The target was an Spx/MgsR family RNA polymerase-binding regulatory protein from Aquisalimonas.

Target sequence: MVMLYGIRNCDTCRKALKWLESAGIEAGFHDFRRDGVPEARVQHWLQTLGAEQVISRRSPTWRKLGDADRARVDTAPVALVQEWPNLIRRPVLEDGGDVVVGFREAEYAERFGGGAA

Starting binder sequence: REELFRELARRAKENFPSAEEAFDYFYDRIDSQKELYEFAQYLFEEYGGDSEDLVAVYRELLDLLDAENPEYDEIIARAERRLRELERRLQ

The predicted pose of the binder on its target:
Amino acid sequence: MVMLYGIRNCDTCRKALKWLESAGIEAGFHDFRRDGVPEARVQHWLQTLGAEQVISRRSPTWRKLGDADRARVDTAPVALVQEWPNLIRRPVLEDGGDVVVGFREAEYAERFGGGAA
Amino acid sequence: REELFRELARRAKENFPSAEEAFDYFYDRIDSQKELYEFAQYLFEEYGGDSEDLVAVYRELLDLLDAENPEYDEIIARAERRLRELERRLQ
Repeated sequence: MVMLYGIRNCDTCRKALKWLESAGIEAGFHDFRRDGVPEARVQHWLQTLGAEQVISRRSPTWRKLGDADRARVDTAPVALVQEWPNLIRRPVLEDGGDVVVGFREAEYAERFGGGAA
Repeated sequence: REELFRELARRAKENFPSAEEAFDYFYDRIDSQKELYEFAQYLFEEYGGDSEDLVAVYRELLDLLDAENPEYDEIIARAERRLRELERRLQ
């Protein structure tokens, strides 16, 4: 089952959802603002991809953090993103156990066998 | 479209006691982050620019904006400047 995680009103998340729908792929959606940050899933993403791919350091949220909080990327990244969900790069796609961060149409098309051109 | 979001913000002031409540109601109903930014700008104009509620609006807007997409760099910077200005005025 395909799952997308993100923020429903984020344009990139909406683009990913629209692409999956147009390709006939049924996907669930988990909204970090409404449904919370799922600890076990985030731990899996961090273990699979690493913090550099999962955590955005370009976000306005990152820029607001003090040095002590920024250091938590290295020491307690799961707790950090639970407190500050906007640090998670959006969307996160899970397909079977595979994890993909961000939306790139060509990458989705390669994974799902040529959605809408 | 600019006139649409200005009118929407004007009507929001008539129906919501705070800019934060108006933004929370409409953010699910506006499908574009660029349009959400424009709506926030007009809420700023309608609710007086010095409202504590506008700090909450801009914090929420900045949480929604996709910092990994360079198309949004300019509106993120503008929203950050507005937030810093609002926070300064509350001190």

All structures and changes in binding described here were predicted by computation, and none was observed experimentally.

The first mutant of the binder was D28Q+Q33R+E60W. Asp28 and Glu60 had formed salt bridges with target Arg34 and Arg33, respectively, while Gln33 lay against target Cys10 and Asp11. Predicted binding was weaker than for the starting design, which remained the baseline. The mutant could not be placed reliably, perhaps because it had traded away acids that complemented an arginine-rich surface.

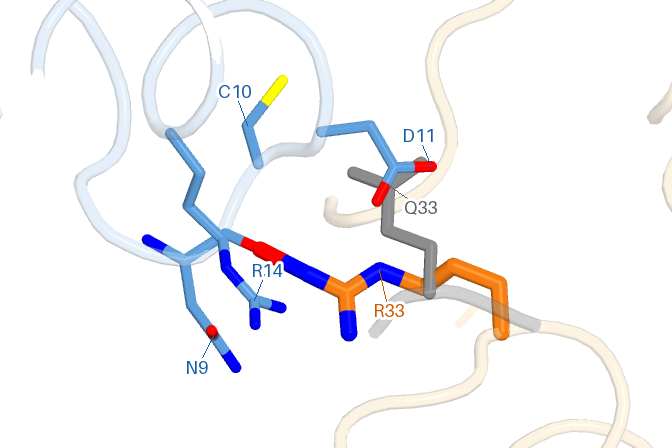
Q33R is shown near target Asn9, Cys10, Asp11 and Arg14, with the old side chain gray, the new one orange and target residues blue. Each close-up shows one of several predicted models, with close polar atoms joined by dashes; some don't hold up in repeat predictions, and the text doesn't count them.

Y27K+E68K+E80L replaced Tyr27, which hydrogen-bonded to target Asn9 and Arg33; Glu68, which engaged target Ser56 and Arg89; and Glu80, which paired with target Arg63. The modelled interface deteriorated sharply. No dependable binding mode emerged, and lysines facing the target's arginines were a plausible cause.

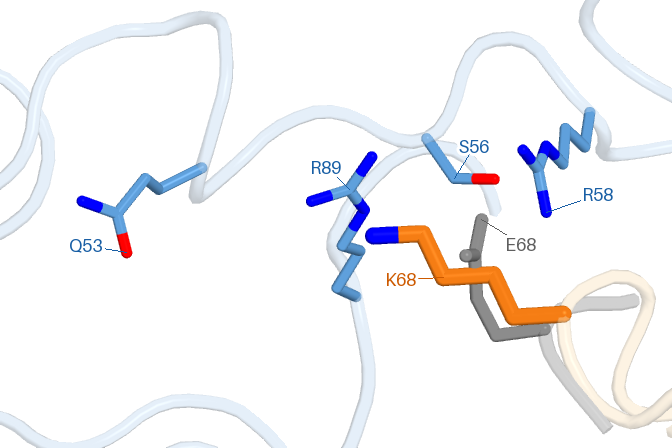
E68K is shown with target Ser56, Arg58 and Arg89.

In D31E+Q33V+L64M+E68L, the binder's Asp31 had only grazed target Asp11 and Arg14, and the Leu64 backbone had bonded to target Arg90. Gln33 and Glu68 were also replaced again. Predicted binding weakened, and the binder's position was uncertain. Valine and leucine could not reproduce the polar chemistry of the originals, though no single mutation could be blamed.

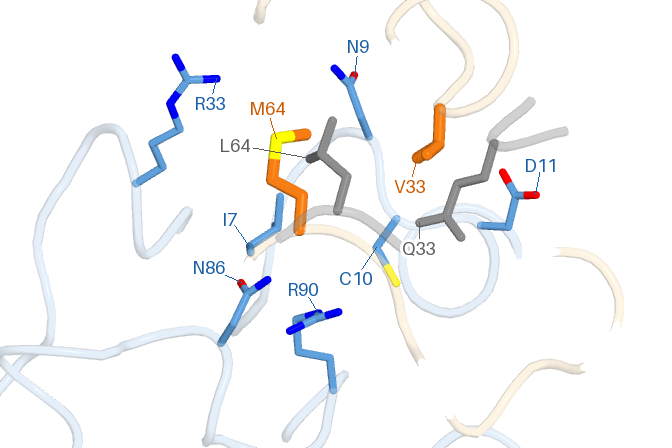
L64M and Q33V are shown with target Ile7, Asn9, Cys10, Asp11 and Arg90.

D28Q+L62F+D63L+I76F altered the partner of target Arg34, along with Leu62 and Ile76, both near target Pro60, and Asp63, which hydrogen-bonded to target Thr61 and Asn86. The modelled interface deteriorated. Without a trustworthy pose, crowding by the phenylalanines around target Pro60 was only a guess.

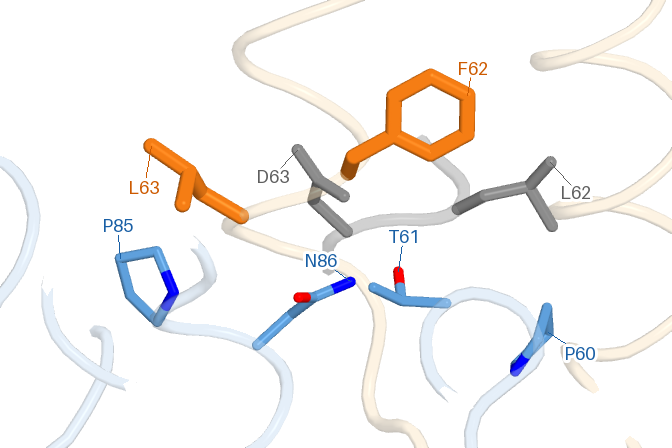
D63L and L62F are shown with target Pro60, Thr61, Pro85 and Asn86.

D63F changed only Asp63, the helix 4 residue bonded to target Thr61 and Asn86. Predicted binding was stronger, and this mutant became the baseline. Phe63 rested against target Ile7, Arg33 and Pro85, and its backbone bonded to target Arg90. The new packing, or removal of a charge from a partly nonpolar site, apparently outweighed the lost hydrogen bonds.

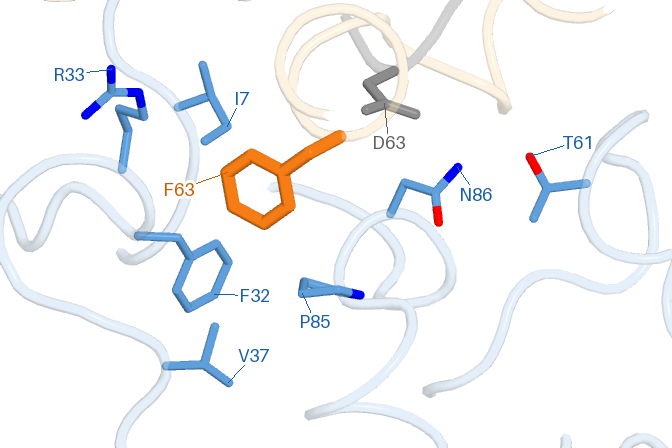
D63F is shown with target Ile7, Arg33, Thr61, Pro85 and Asn86.

Next came Y27R+L64I+L65I+R84E. Tyr27 now lay across target Ile7, Asn9, Asp31 and Arg33, both leucines bonded to target Arg90 through their backbones, and Arg84 had no lasting contact. The modelled interface deteriorated. The isoleucines kept those backbone bonds, but Phe63 lost its own, and Arg27 sat near target Arg33. Repulsion in place of aromatic packing probably contributed.

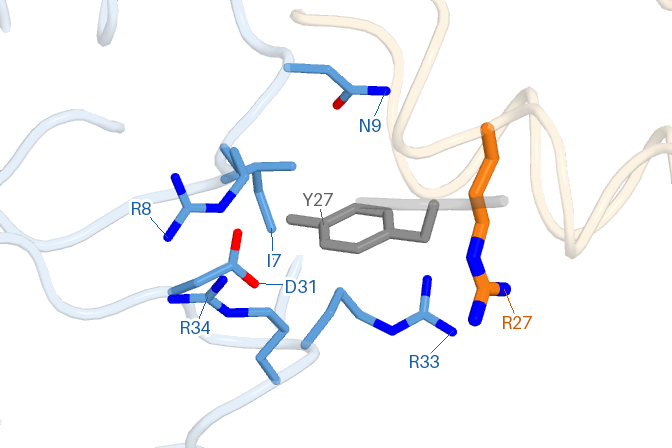
Y27R is shown with target Ile7, Asn9, Asp31 and Arg33.

I30T+F63E+D66Y+E68A replaced Phe63 and several loop residues: Ile30, whose backbone bonded to target Asn9; Asp66, which bonded to target Thr12; and Glu68, which bonded to target Ser56. Predicted binding was much weaker. No convincing complex formed, possibly because the loop after helix 4 had lost its polar anchors.

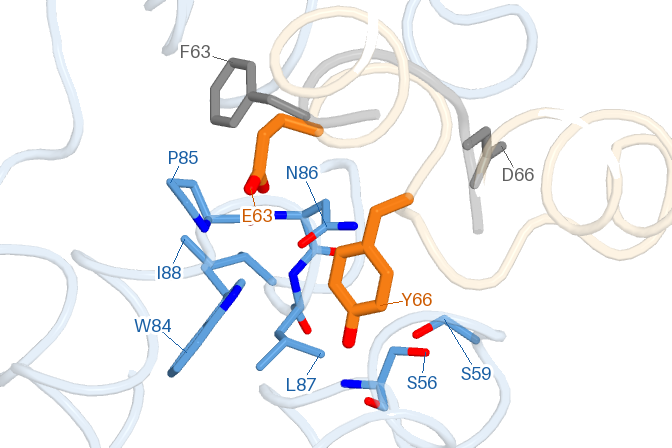
F63E and D66Y are shown with target Ser56, Ser59, Pro85 and Asn86.

F63N exchanged the ring lying against target Ile7, Arg33 and Pro85 for a small amide. The modelled interface improved, making this the baseline. Asn63 simply packed against target Asn86, so the contacts did not explain the gain. Since both phenylalanine and asparagine surpassed aspartate, neutrality may have mattered more than bulk.

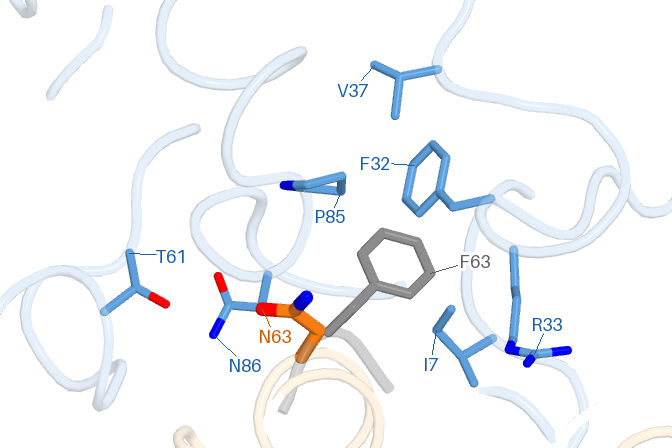
F63N is shown with target Ile7, Arg33, Pro85 and Asn86.

L62I+I76L+E80H changed Leu62, which contacted target Pro60; Ile76, which brushed target Pro60 and Arg63; and Glu80, the salt-bridge partner of that arginine. Predicted binding strengthened, and all three mutations were carried forward. The binder shifted, with Ile62 meeting target Trp84 and bonding through its backbone to target Asn86, and Leu76 settling on target Pro60. His80 hydrogen-bonded to target Thr61 and packed against target Lys64 and Trp84. Together they appeared to fit this patch more closely.

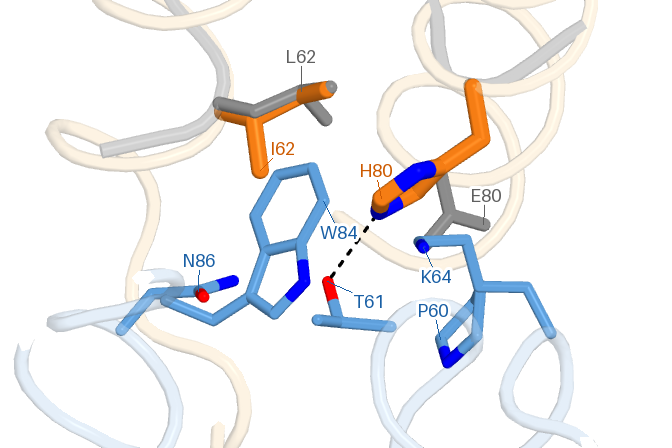
E80H and L62I are shown with target Pro60, Thr61, Lys64, Trp84 and Asn86.

In E20K+N63D+L64I+P70E, Glu20 had made no persistent contact and Pro70 had skimmed target Arg58. Asn63 and Leu64 had touched target Pro85 and Asn9, respectively, with both backbones bonded to target Arg90. The modelled interface deteriorated markedly. Those backbone bonds survived, but Lys20 approached target Arg33 and Asp28 lost its bond to target Asn9. The restored charge at 63 or the branched isoleucine at 64 may have been unfavorable.

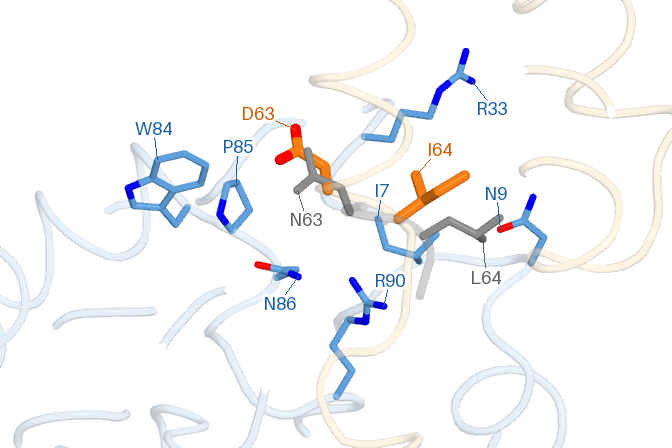
N63D and L64I are shown with target Ile7, Asn9, Pro85 and Arg90.

E60Y+E68A+L83N removed the salt bridges to target Arg33 and Arg89, as well as Leu83's contact with target Trp84. Predicted binding became far weaker, with no reliable pose. Losing both electrostatic and hydrophobic attachments was the likely reason.

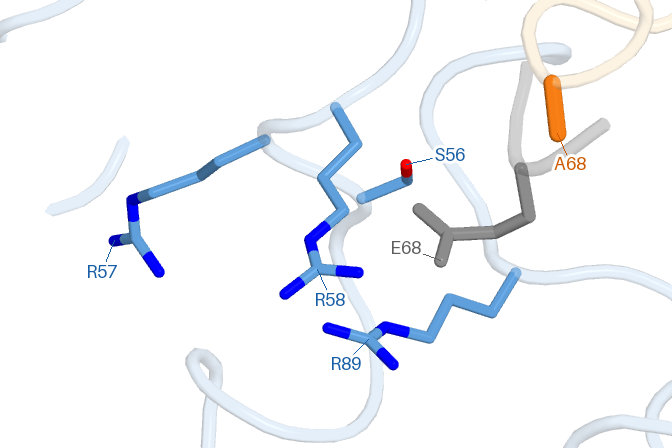
E68A is shown with target Ser56, Arg57, Arg58 and Arg89.

H80E restored the original glutamate where histidine had engaged target Thr61, Lys64 and Trp84. The modelled interface deteriorated. Glu80 formed a salt bridge with target Lys64 but gave up the other partners, and Tyr27 and Asp28 lost their bonds to target Asn9. Histidine's combined packing and hydrogen bonding seemed worth more here than a charge pair.

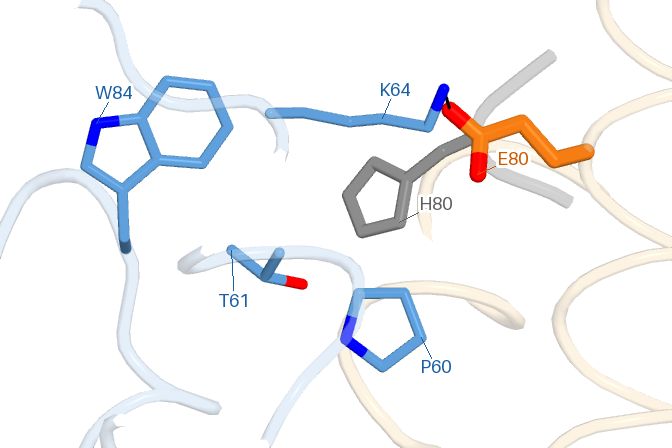
H80E is shown with target Pro60, Thr61, Lys64 and Trp84.

N63E+A67D+H80E put acids in place of Asn63, beside target Pro85; Ala67, which touched target Asn86 and bonded through its backbone to target Arg58; and His80. Predicted binding was substantially weaker. The binder moved, Asp67 and Glu80 made only glancing contacts, and Ile62 lost its hold on target Trp84 and Asn86. Even on a basic target, acids apparently suited only particular sites.

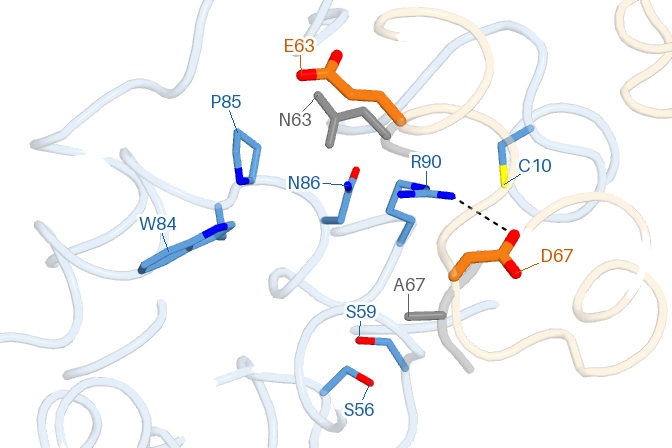
A67D and N63E are shown with target Ser59, Pro85, Asn86 and Arg90.

E20K+P70E+A77R+L83M combined changes at the peripheral Glu20 and Pro70 with ones at Ala77, against target Pro60, and Leu83, against target Trp84. The modelled interface improved, and this became the baseline. Arg77 and Met83 retained those partners, and Asp66 gained packing on target Thr12. Longer side chains may have fitted better, but Lys20 and Arg77 lay near target arginines, leaving the gain largely unexplained. Because E20K and P70E were tolerated here, suspicion for the earlier loss with E20K+N63D+L64I+P70E fell on N63D or L64I.

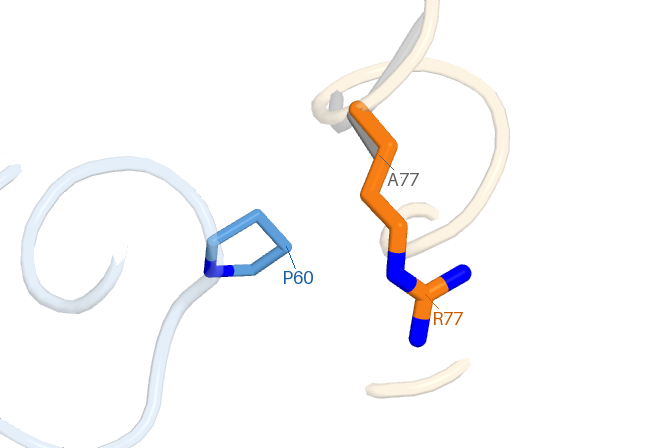
A77R is shown with target Pro60.

H80S shortened the side chain that reached target Thr61, Lys64 and Trp84. Predicted binding was much weaker. Ser80 only brushed target Pro60, and the binder's Arg59 lost its packing on target Trp84. Serine could still hydrogen-bond in principle, but was presumably too small to fill the site.

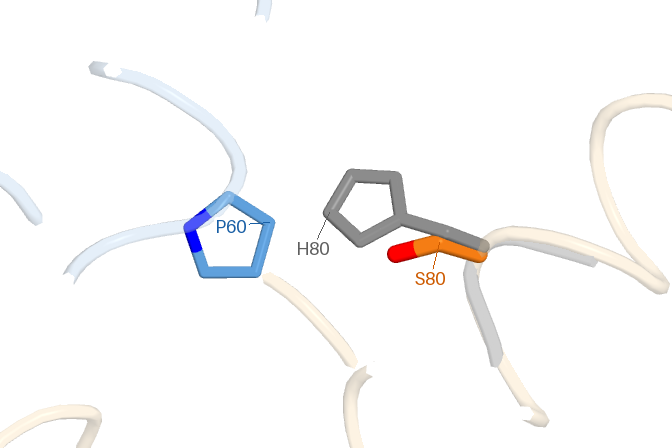
H80S is shown with target Pro60.

E60D+Y72F+D73P+R77E altered Glu60, paired with target Arg33; Tyr72, hydrogen-bonded to target Asp11; Asp73, paired with target Arg58; and Arg77, resting on target Pro60. The modelled interface deteriorated severely. Asp60 kept its salt bridge and Glu77 gained one with target Arg63, but Phe72 lost steady contact and Pro73 lost the charge pair. The missing hydroxyl and carboxylate, perhaps with proline disturbing helix 5, probably outweighed the gain.

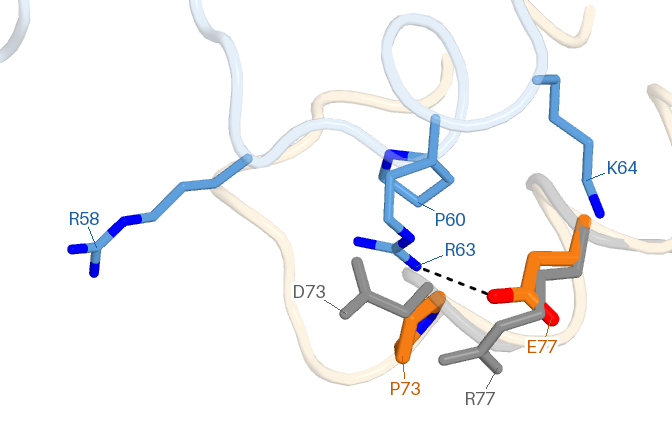
R77E and D73P are shown with target Arg58, Pro60, Arg63 and Lys64.

The best design overall carried E20K+L62I+D63N+P70E+I76L+A77R+E80H+L83M. Its predicted binding was far stronger than the starting design's, and its interface was modelled with confidence.

Final binder sequence: REELFRELARRAKENFPSAKEAFDYFYDRIDSQKELYEFAQYLFEEYGGDSEDLVAVYRELINLLDAENEEYDEILRRAHRRMRELERRLQ

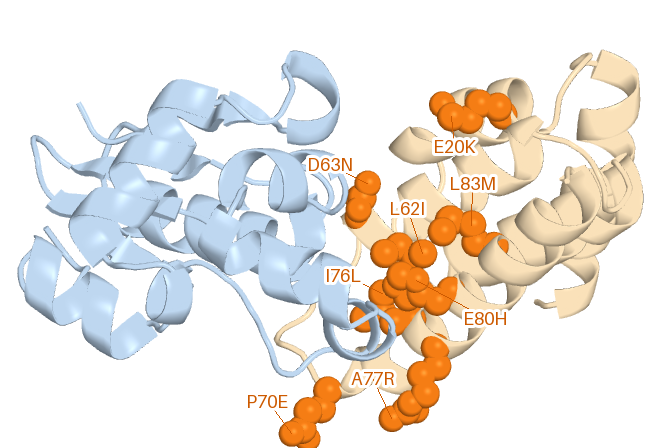
The final complex is shown with the target pale blue, the binder pale orange and side chains that differ from the start as orange spheres.

The predictions favored a binder that combined well-placed acids with close packing around target Pro60 and Trp84. The clearest preferences, from single mutations, were histidine over glutamate or serine at binder position 80, and neutral asparagine over phenylalanine or aspartate at 63. Nonpolar Ile62, Leu76 and Met83 accompanied improvements, although none was tested alone.

The favored design also kept Tyr27 against target Asn9 and Arg33, Gln33 and Tyr72 bonded to target Asp11, Asp66 bonded to target Thr12, and the backbones at 63 and 64 bonded to target Arg90. Glu60, Glu68 and Asp73 paired with target Arg33, Arg89 and Arg58, respectively. On the less certain evidence of combined mutations, the predictions argued against removing those acids, putting a positive charge at 27, using isoleucine at 64 or proline at 73, and adding acids at 63 or 67 merely because the target was basic.